# Side-chain swaps in a minibinder against a Paenibacillus DUF309 protein

The target was a DUF309 domain-containing protein from Paenibacillus.

Target sequence: MRTSYDRLFIRFLKLFNEHRDYYTCHDVMEELWLEEGRKPFYQGLLQVAVGLHHWHHRNTAGAIKLWEAALHKLAPYPDICMGIELGIVRVETALLLEIVSSEEGAQAEPRDITIPIIDVELMQLVSLDDIDLSLD

Starting binder sequence: MSEEDRELLERLQRLAAEALARIYAGDPEIARRAIRHYHRIFRRYVERGMPRGILEEIEAGLERIVAALREGMEPEEGREELFDVLFLPMLYD

Predicted starting complex, target first:
Amino acid sequence: MRTSYDRLFIRFLKLFNEHRDYYTCHDVMEELWLEEGRKPFYQGLLQVAVGLHHWHHRNTAGAIKLWEAALHKLAPYPDICMGIELGIVRVETALLLEIVSSEEGAQAEPRDITIPIIDVELMQLVSLDDIDLSLD
Amino acid sequence: MSEEDRELLERLQRLAAEALARIYAGDPEIARRAIRHYHRIFRRYVERGMPRGILEEIEAGLERIVAALREGMEPEEGREELFDVLFLPMLYD
């Protein structure tokens, strides 16, 4: 039986949580977003990742813009969605947005978000070591 | 796909291929995979009706990156510049 989750979604979660490779998260999730008819859910998660990329590269203005858009796109979805704790992702994104938007934000050390995975099938799929992380 | 769209797609694909080949010159397998990926992505953008102004902004950015890479821009700097250009479509709603 095929999995309930798209290969690109599994790859995104592994890149995001394990590798902190937000650059490649963009490529992977952009493809998924286009494949799935540009659903705001995928665009919102993509914007969380790209905002983290910008913050880690000292572009706080870019991070703020993206996280504001991400929170808007993710707001209508349930707290548990697509096997993850999306509510936690929203809360942590809002916290980072607050930090970066403050006067102290220019000096704050960049941080990461971990997307909590709650569906056992998804946890197992993301844990596989042999998954090819190529762009292909 | 209109003739105009096809011409724009071909220019985008050519520019991205040159940029990626130069950025990943030390690893041709990575270059080939990245080129294939972005050729597919740009085709989807054109087929799904991404605004022409967005696509032309990407083209202009790619032209600048290719020119800079030809003039000796470091591959890693090119990779970061490329990210900034390729990010533009996600601002599109």

All structures were computed rather than measured, so every effect on binding is a prediction.

1. The first mutant carried Phe83Met in the binder's fourth helix, where the phenylalanine lay against target Tyr23, His26, Val50 and His53. The model rated it less likely to bind than the starting design, which remained the running best. The mutant could not be placed reliably on the target, leaving its contacts unknown. A flexible chain may have been a poor substitute for a flat ring among these mostly aromatic neighbors.

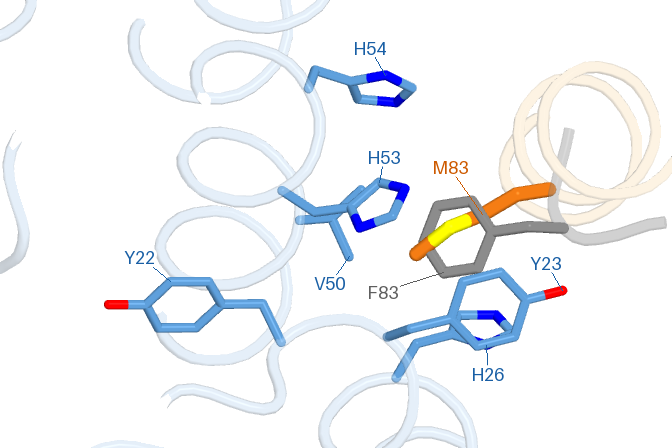
Phe83Met near target Tyr23, His26, Val50 and His53, with the old side chain gray, the new one orange and target residues blue. Here and below, any dashes link polar atoms that lie close in one sampled model; a bond that most other predictions lack is treated as absent in the text.

2. Phe83Ile replaced the same ring, with its contacts from target Tyr23 across to His53, with a branched aliphatic group. Binding was predicted to be less likely, and Phe83 stayed. Again no dependable complex emerged, but the result suggested that hydrophobic character alone was not enough here.

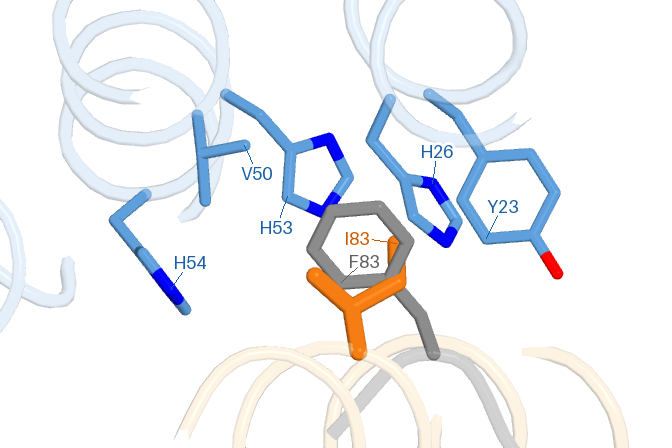
Phe83Ile beside target Tyr23, His26, Val50 and His53.

3. In the binder's second helix, Arg48Gln changed a residue that hydrogen-bonded to the backbone of target Leu34. This mutant was far more likely to bind, by the model, and became the running best. Glutamine kept that bond and added one to target Arg38, while binder Asp93 gained contact with target Trp33. A neutral amide probably suited the spot because it could pair with the target's arginine, which another positive charge would repel.

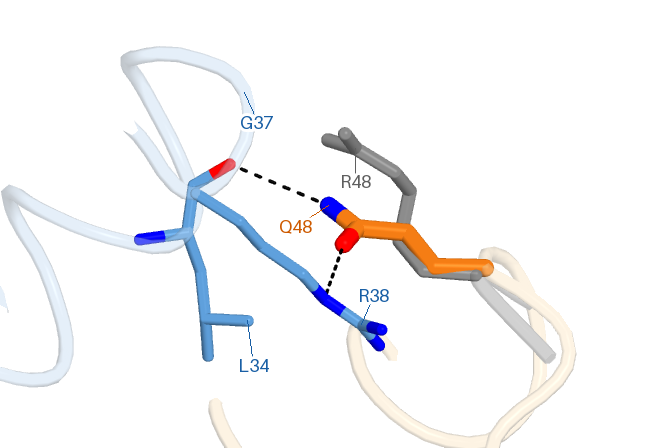
Arg48Gln with target Leu34, Gly37 and Arg38.

4. Leu86Ala shortened a residue in the binder's fourth helix that only grazed target His26 and Glu30. The modeled likelihood of binding fell sharply, so the leucine was retained. No trustworthy placement was obtained, and such faint contacts did not explain the loss. The leucine may have supported the binder's own fold.

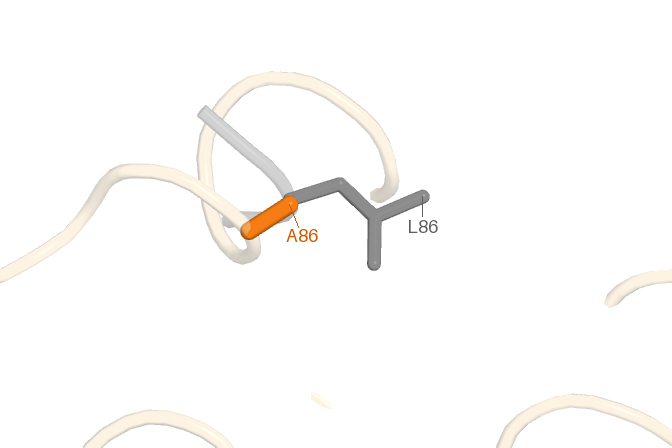
Leu86Ala laid onto the earlier design's pose, with no target residue close enough to draw.

5. Next door, Phe87Ser put a small polar group in place of a ring that touched target His26, Val50 and Leu66. The model judged binding much more likely, and the swap joined Arg48Gln in the running best. Serine touched only target His26, while binder Met90 now reached target Val50 and Leu66. The ring had plausibly crowded this part of the interface, and its removal let the helix settle more favorably.

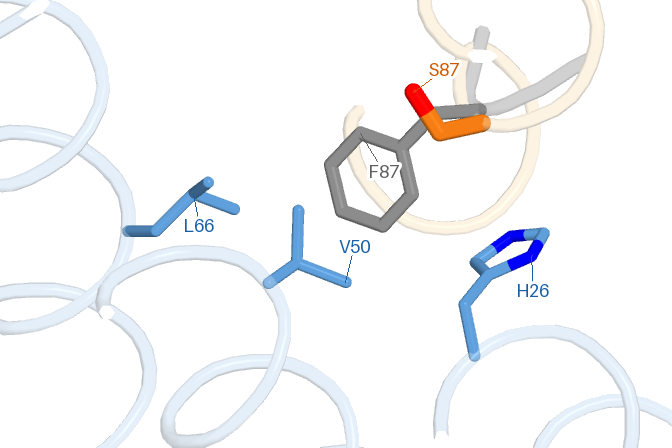
Phe87Ser facing target His26, Val50 and Leu66.

6. Ser87Tyr exchanged that serine, resting on target His26, for a phenolic side chain. Compared with the running best, the mutant was far less likely to bind in the model, and Ser87 was kept. Tyrosine met target Val50 and His54 but not His26. Since both aromatic residues ranked well below serine, bulk seemed to be the problem, and a hydroxyl did not make up for it.

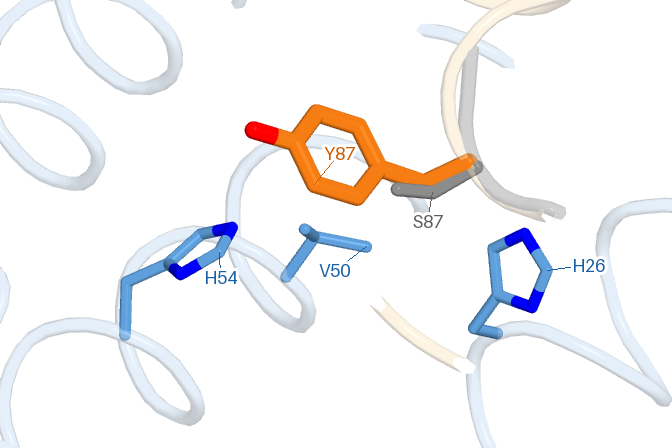
Ser87Tyr among target His26, Val50 and His54.

7. Ile41Leu moved a branch point in the binder's second helix, where isoleucine sat against target Glu31 and Leu34. The predicted chance of binding dropped steeply, and the swap was discarded. Leucine touched target Glu30 and Glu31 but left Leu34, and binder Ser87 lost contact with target His26. Giving up a nonpolar partner for an acidic one probably hurt, even with side-chain volume unchanged.

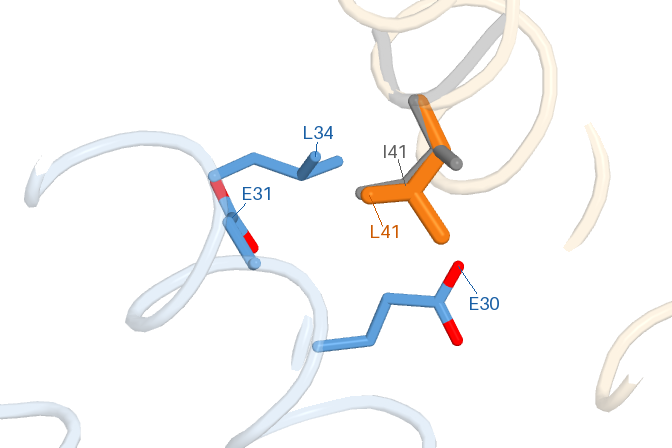
Ile41Leu alongside target Glu30, Glu31 and Leu34.

8. Tyr38Arg, also in the second helix, replaced a tyrosine that leaned on target Asp27 and hydrogen-bonded to it. By the model, the mutant was more likely to bind, making it the running best. The new arginine formed salt bridges with target Asp27 and Glu30, and this charge match was the likeliest source of the gain. Other contacts shifted too: binder Tyr45 reached target Trp33 and binder Leu91 reached target Lys65, whereas binder Met90 left target Val50.

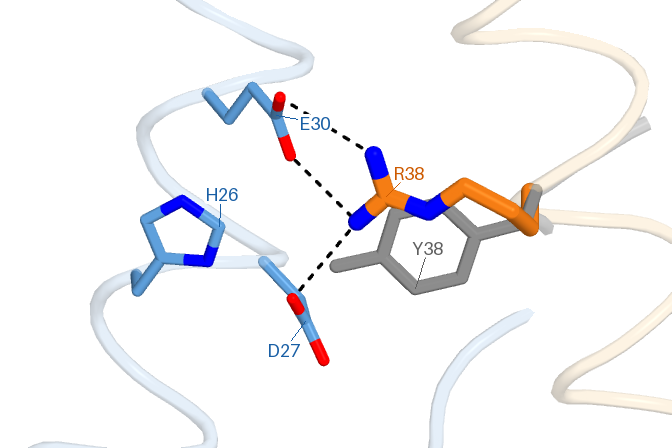
Tyr38Arg opposite target His26, Asp27 and Glu30.

9. Leu82Phe enlarged a residue in the binder's fourth helix that just brushed target Tyr23. The model made this mutant less likely to bind, so Leu82 remained. The ring engaged target Tyr23 no more than leucine had, while hydrogen bonds were lost from binder His37 to target Asp27 and Glu31, and from binder Asp93 to target Lys73. The extra bulk may have disturbed how the binder sat.

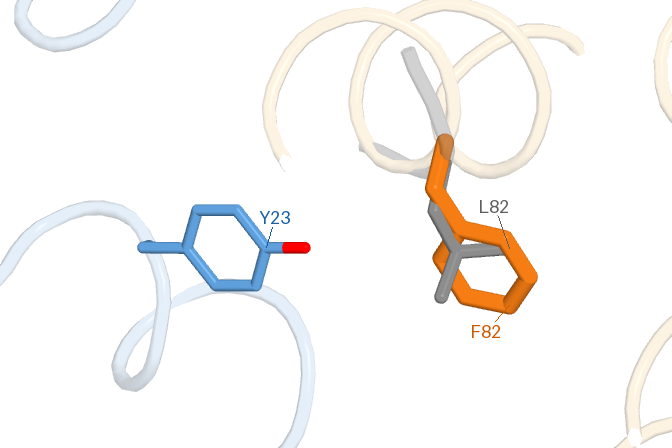
Leu82Phe near target Tyr23.

10. Arg36Val removed an arginine in the binder's second helix that formed a salt bridge with target Asp136. The computed likelihood of binding was about the same, and the swap was not adopted. Valine scarcely reached the aspartate, and binder Arg33 also lost its bridge to target Asp132. These charge pairs with the target's terminal loop apparently contributed little.

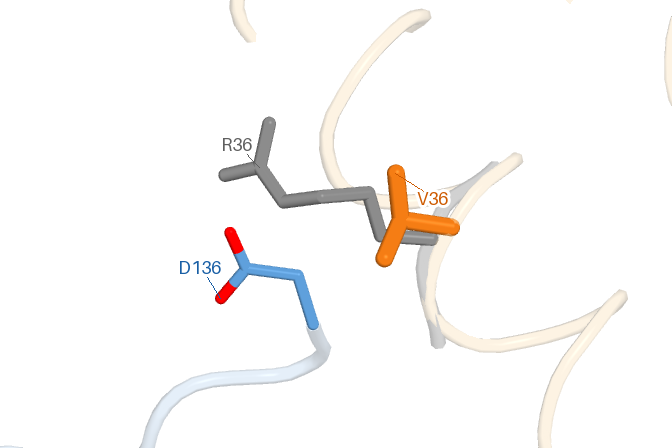
Arg36Val next to target Asp136.

11. Asp93Trp altered the binder's C-terminal residue, which touched and hydrogen-bonded to target Gln43 and bonded through its backbone to target Lys73. The mutant came out roughly as likely to bind in the model, leaving the running best unchanged. Tryptophan lay against target Trp33 and Arg38 instead. Binder Gln48 regained its bond to target Arg38, but binder Tyr45 lost target Trp33, so gains and losses may have canceled.

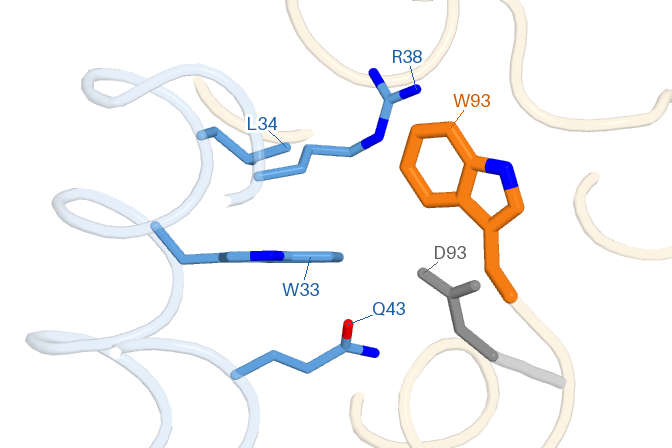
Asp93Trp with target Trp33, Leu34, Arg38 and Gln43.

12. Phe83Val placed a small branched residue where the ring spanned target Tyr23, His26, Val50 and His53. Binding became less likely by the model, and Phe83 was retained. Valine kept target Tyr23 and His26 but lost Val50 and His53. It was presumably too short to fill the site, and new contacts elsewhere, including binder Glu80 against target His53, did not compensate.

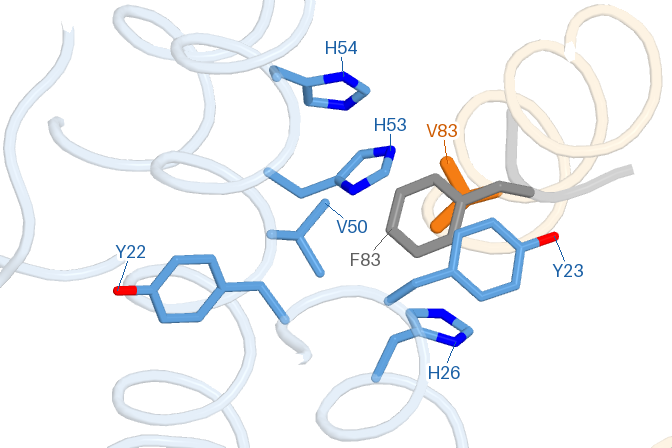
Phe83Val amid target Tyr23, His26, Val50 and His53.

13. Leu91Met changed a residue late in the binder's fourth helix that rested on target Lys65 and Leu66. The model saw little difference in the chance of binding, and the leucine stayed. Methionine preserved both contacts and hydrogen-bonded through its backbone to target Lys65, while binder Asp93 gained a salt bridge with target Lys73. Either nonpolar side chain seemed adequate, and the added polar contacts brought no evident benefit.

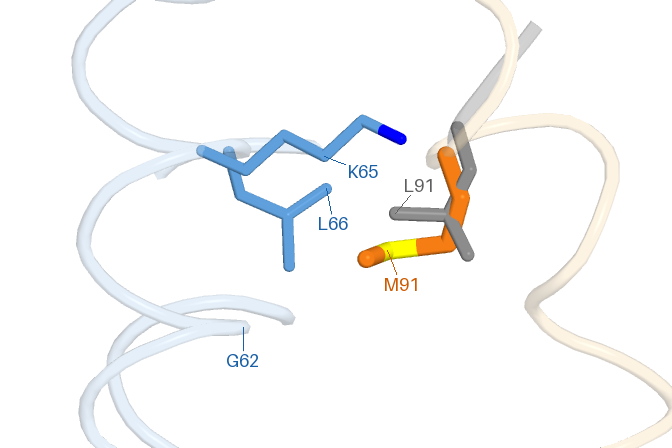
Leu91Met beside target Gly62, Lys65 and Leu66.

14. Asp84Glu lengthened an acidic residue in the binder's fourth helix that made only glancing contact with target His54. Binding was predicted to be about as likely as before, so the swap was not carried forward. Glutamate reached far enough to hydrogen-bond to that histidine. The bond may have repaid only the cost of shedding water and ordering a longer chain.

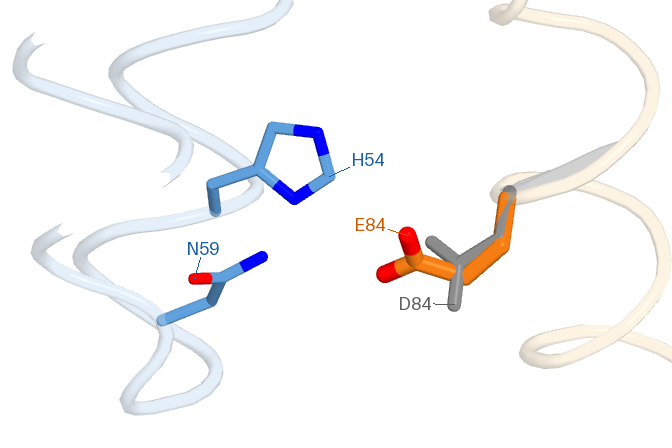
Asp84Glu near target His54 and Asn59.

15. Phe83Asn introduced a small amide where the ring met target Tyr23, His26, Val50 and His53. The model found the mutant far less likely to bind, and it was set aside. Asparagine touched target Tyr23 and hydrogen-bonded to His26 but missed Val50 and His53, and binder Arg33 lost its links to target Asp132 and Ser134. Being both short and polar probably made it especially unsuited to this site.

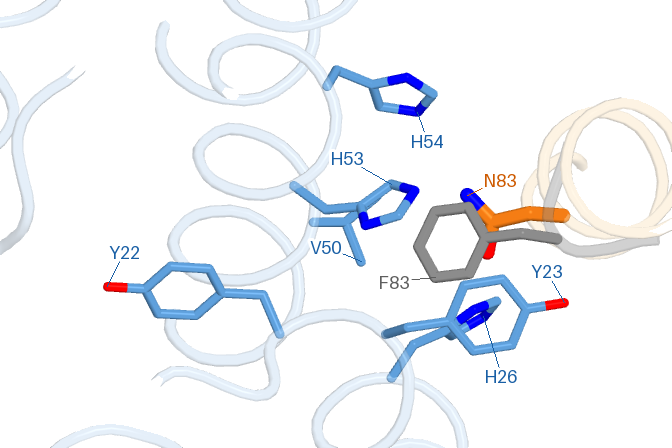
Phe83Asn facing target Tyr23, His26, Val50 and His53.

16. Phe83Arg offered a long, charged side chain to the same target residues that surrounded the ring. This mutant was less likely to bind, according to the model, and the running best stood. Arginine touched and hydrogen-bonded to target Tyr23 and His26 and formed a salt bridge with Asp27, but made no contact with Val50 or His53. The polar bonds apparently could not replace the ring's broader fit.

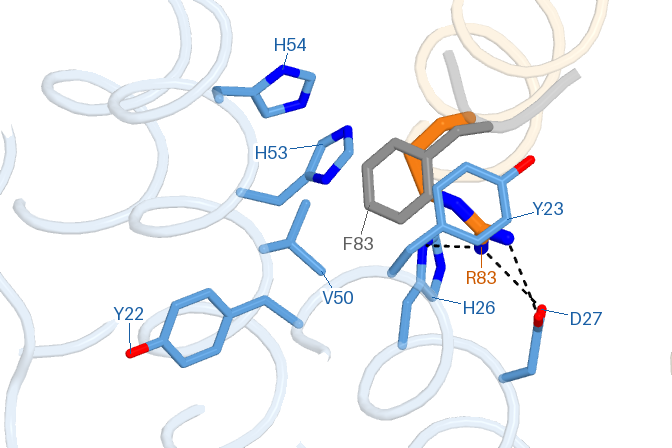
Phe83Arg with target Tyr23, His26, Asp27, Val50 and His53.

The best design overall combined Tyr38Arg, Arg48Gln and Phe87Ser. Its interface was modeled with confidence, and it was predicted to be far more likely to bind than the start.

Final binder sequence: MSEEDRELLERLQRLAAEALARIYAGDPEIARRAIRHRHRIFRRYVEQGMPRGILEEIEAGLERIVAALREGMEPEEGREELFDVLSLPMLYD

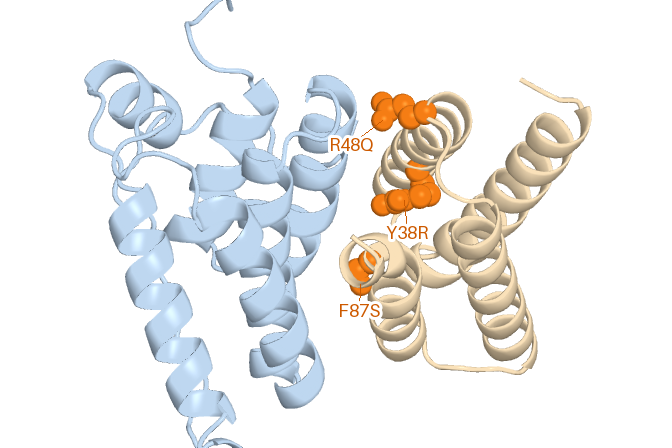
The whole final complex, with the target pale blue, the binder pale orange and the side chains that differ from the start as orange spheres.

The predictions favored a binder that met this target with two chemically different helices. The binder's second helix answered an acidic stretch, with arginine at position 38 bridging target Asp27 and Glu30. Binder His37, Arg40, Arg44 and Tyr45 also contacted that stretch, though none was varied. Position 41 favored isoleucine against target Leu34, and position 48 a neutral glutamine near target Arg38.

The binder's fourth helix appeared to depend more on shape. The model favored phenylalanine at 83, reaching target Val50 and His53 as well as Tyr23 and His26, together with a small serine at 87 and leucines at 82 and 86. Nonpolar residues at 90 and 91 extended the contact, and positions 36, 84, 91 and 93 each tolerated the one alternative tried. The predictions argued against losing the ring at 83, placing one at 82 or 87, trimming 86 to alanine, moving the branch at 41, or keeping arginine at 48.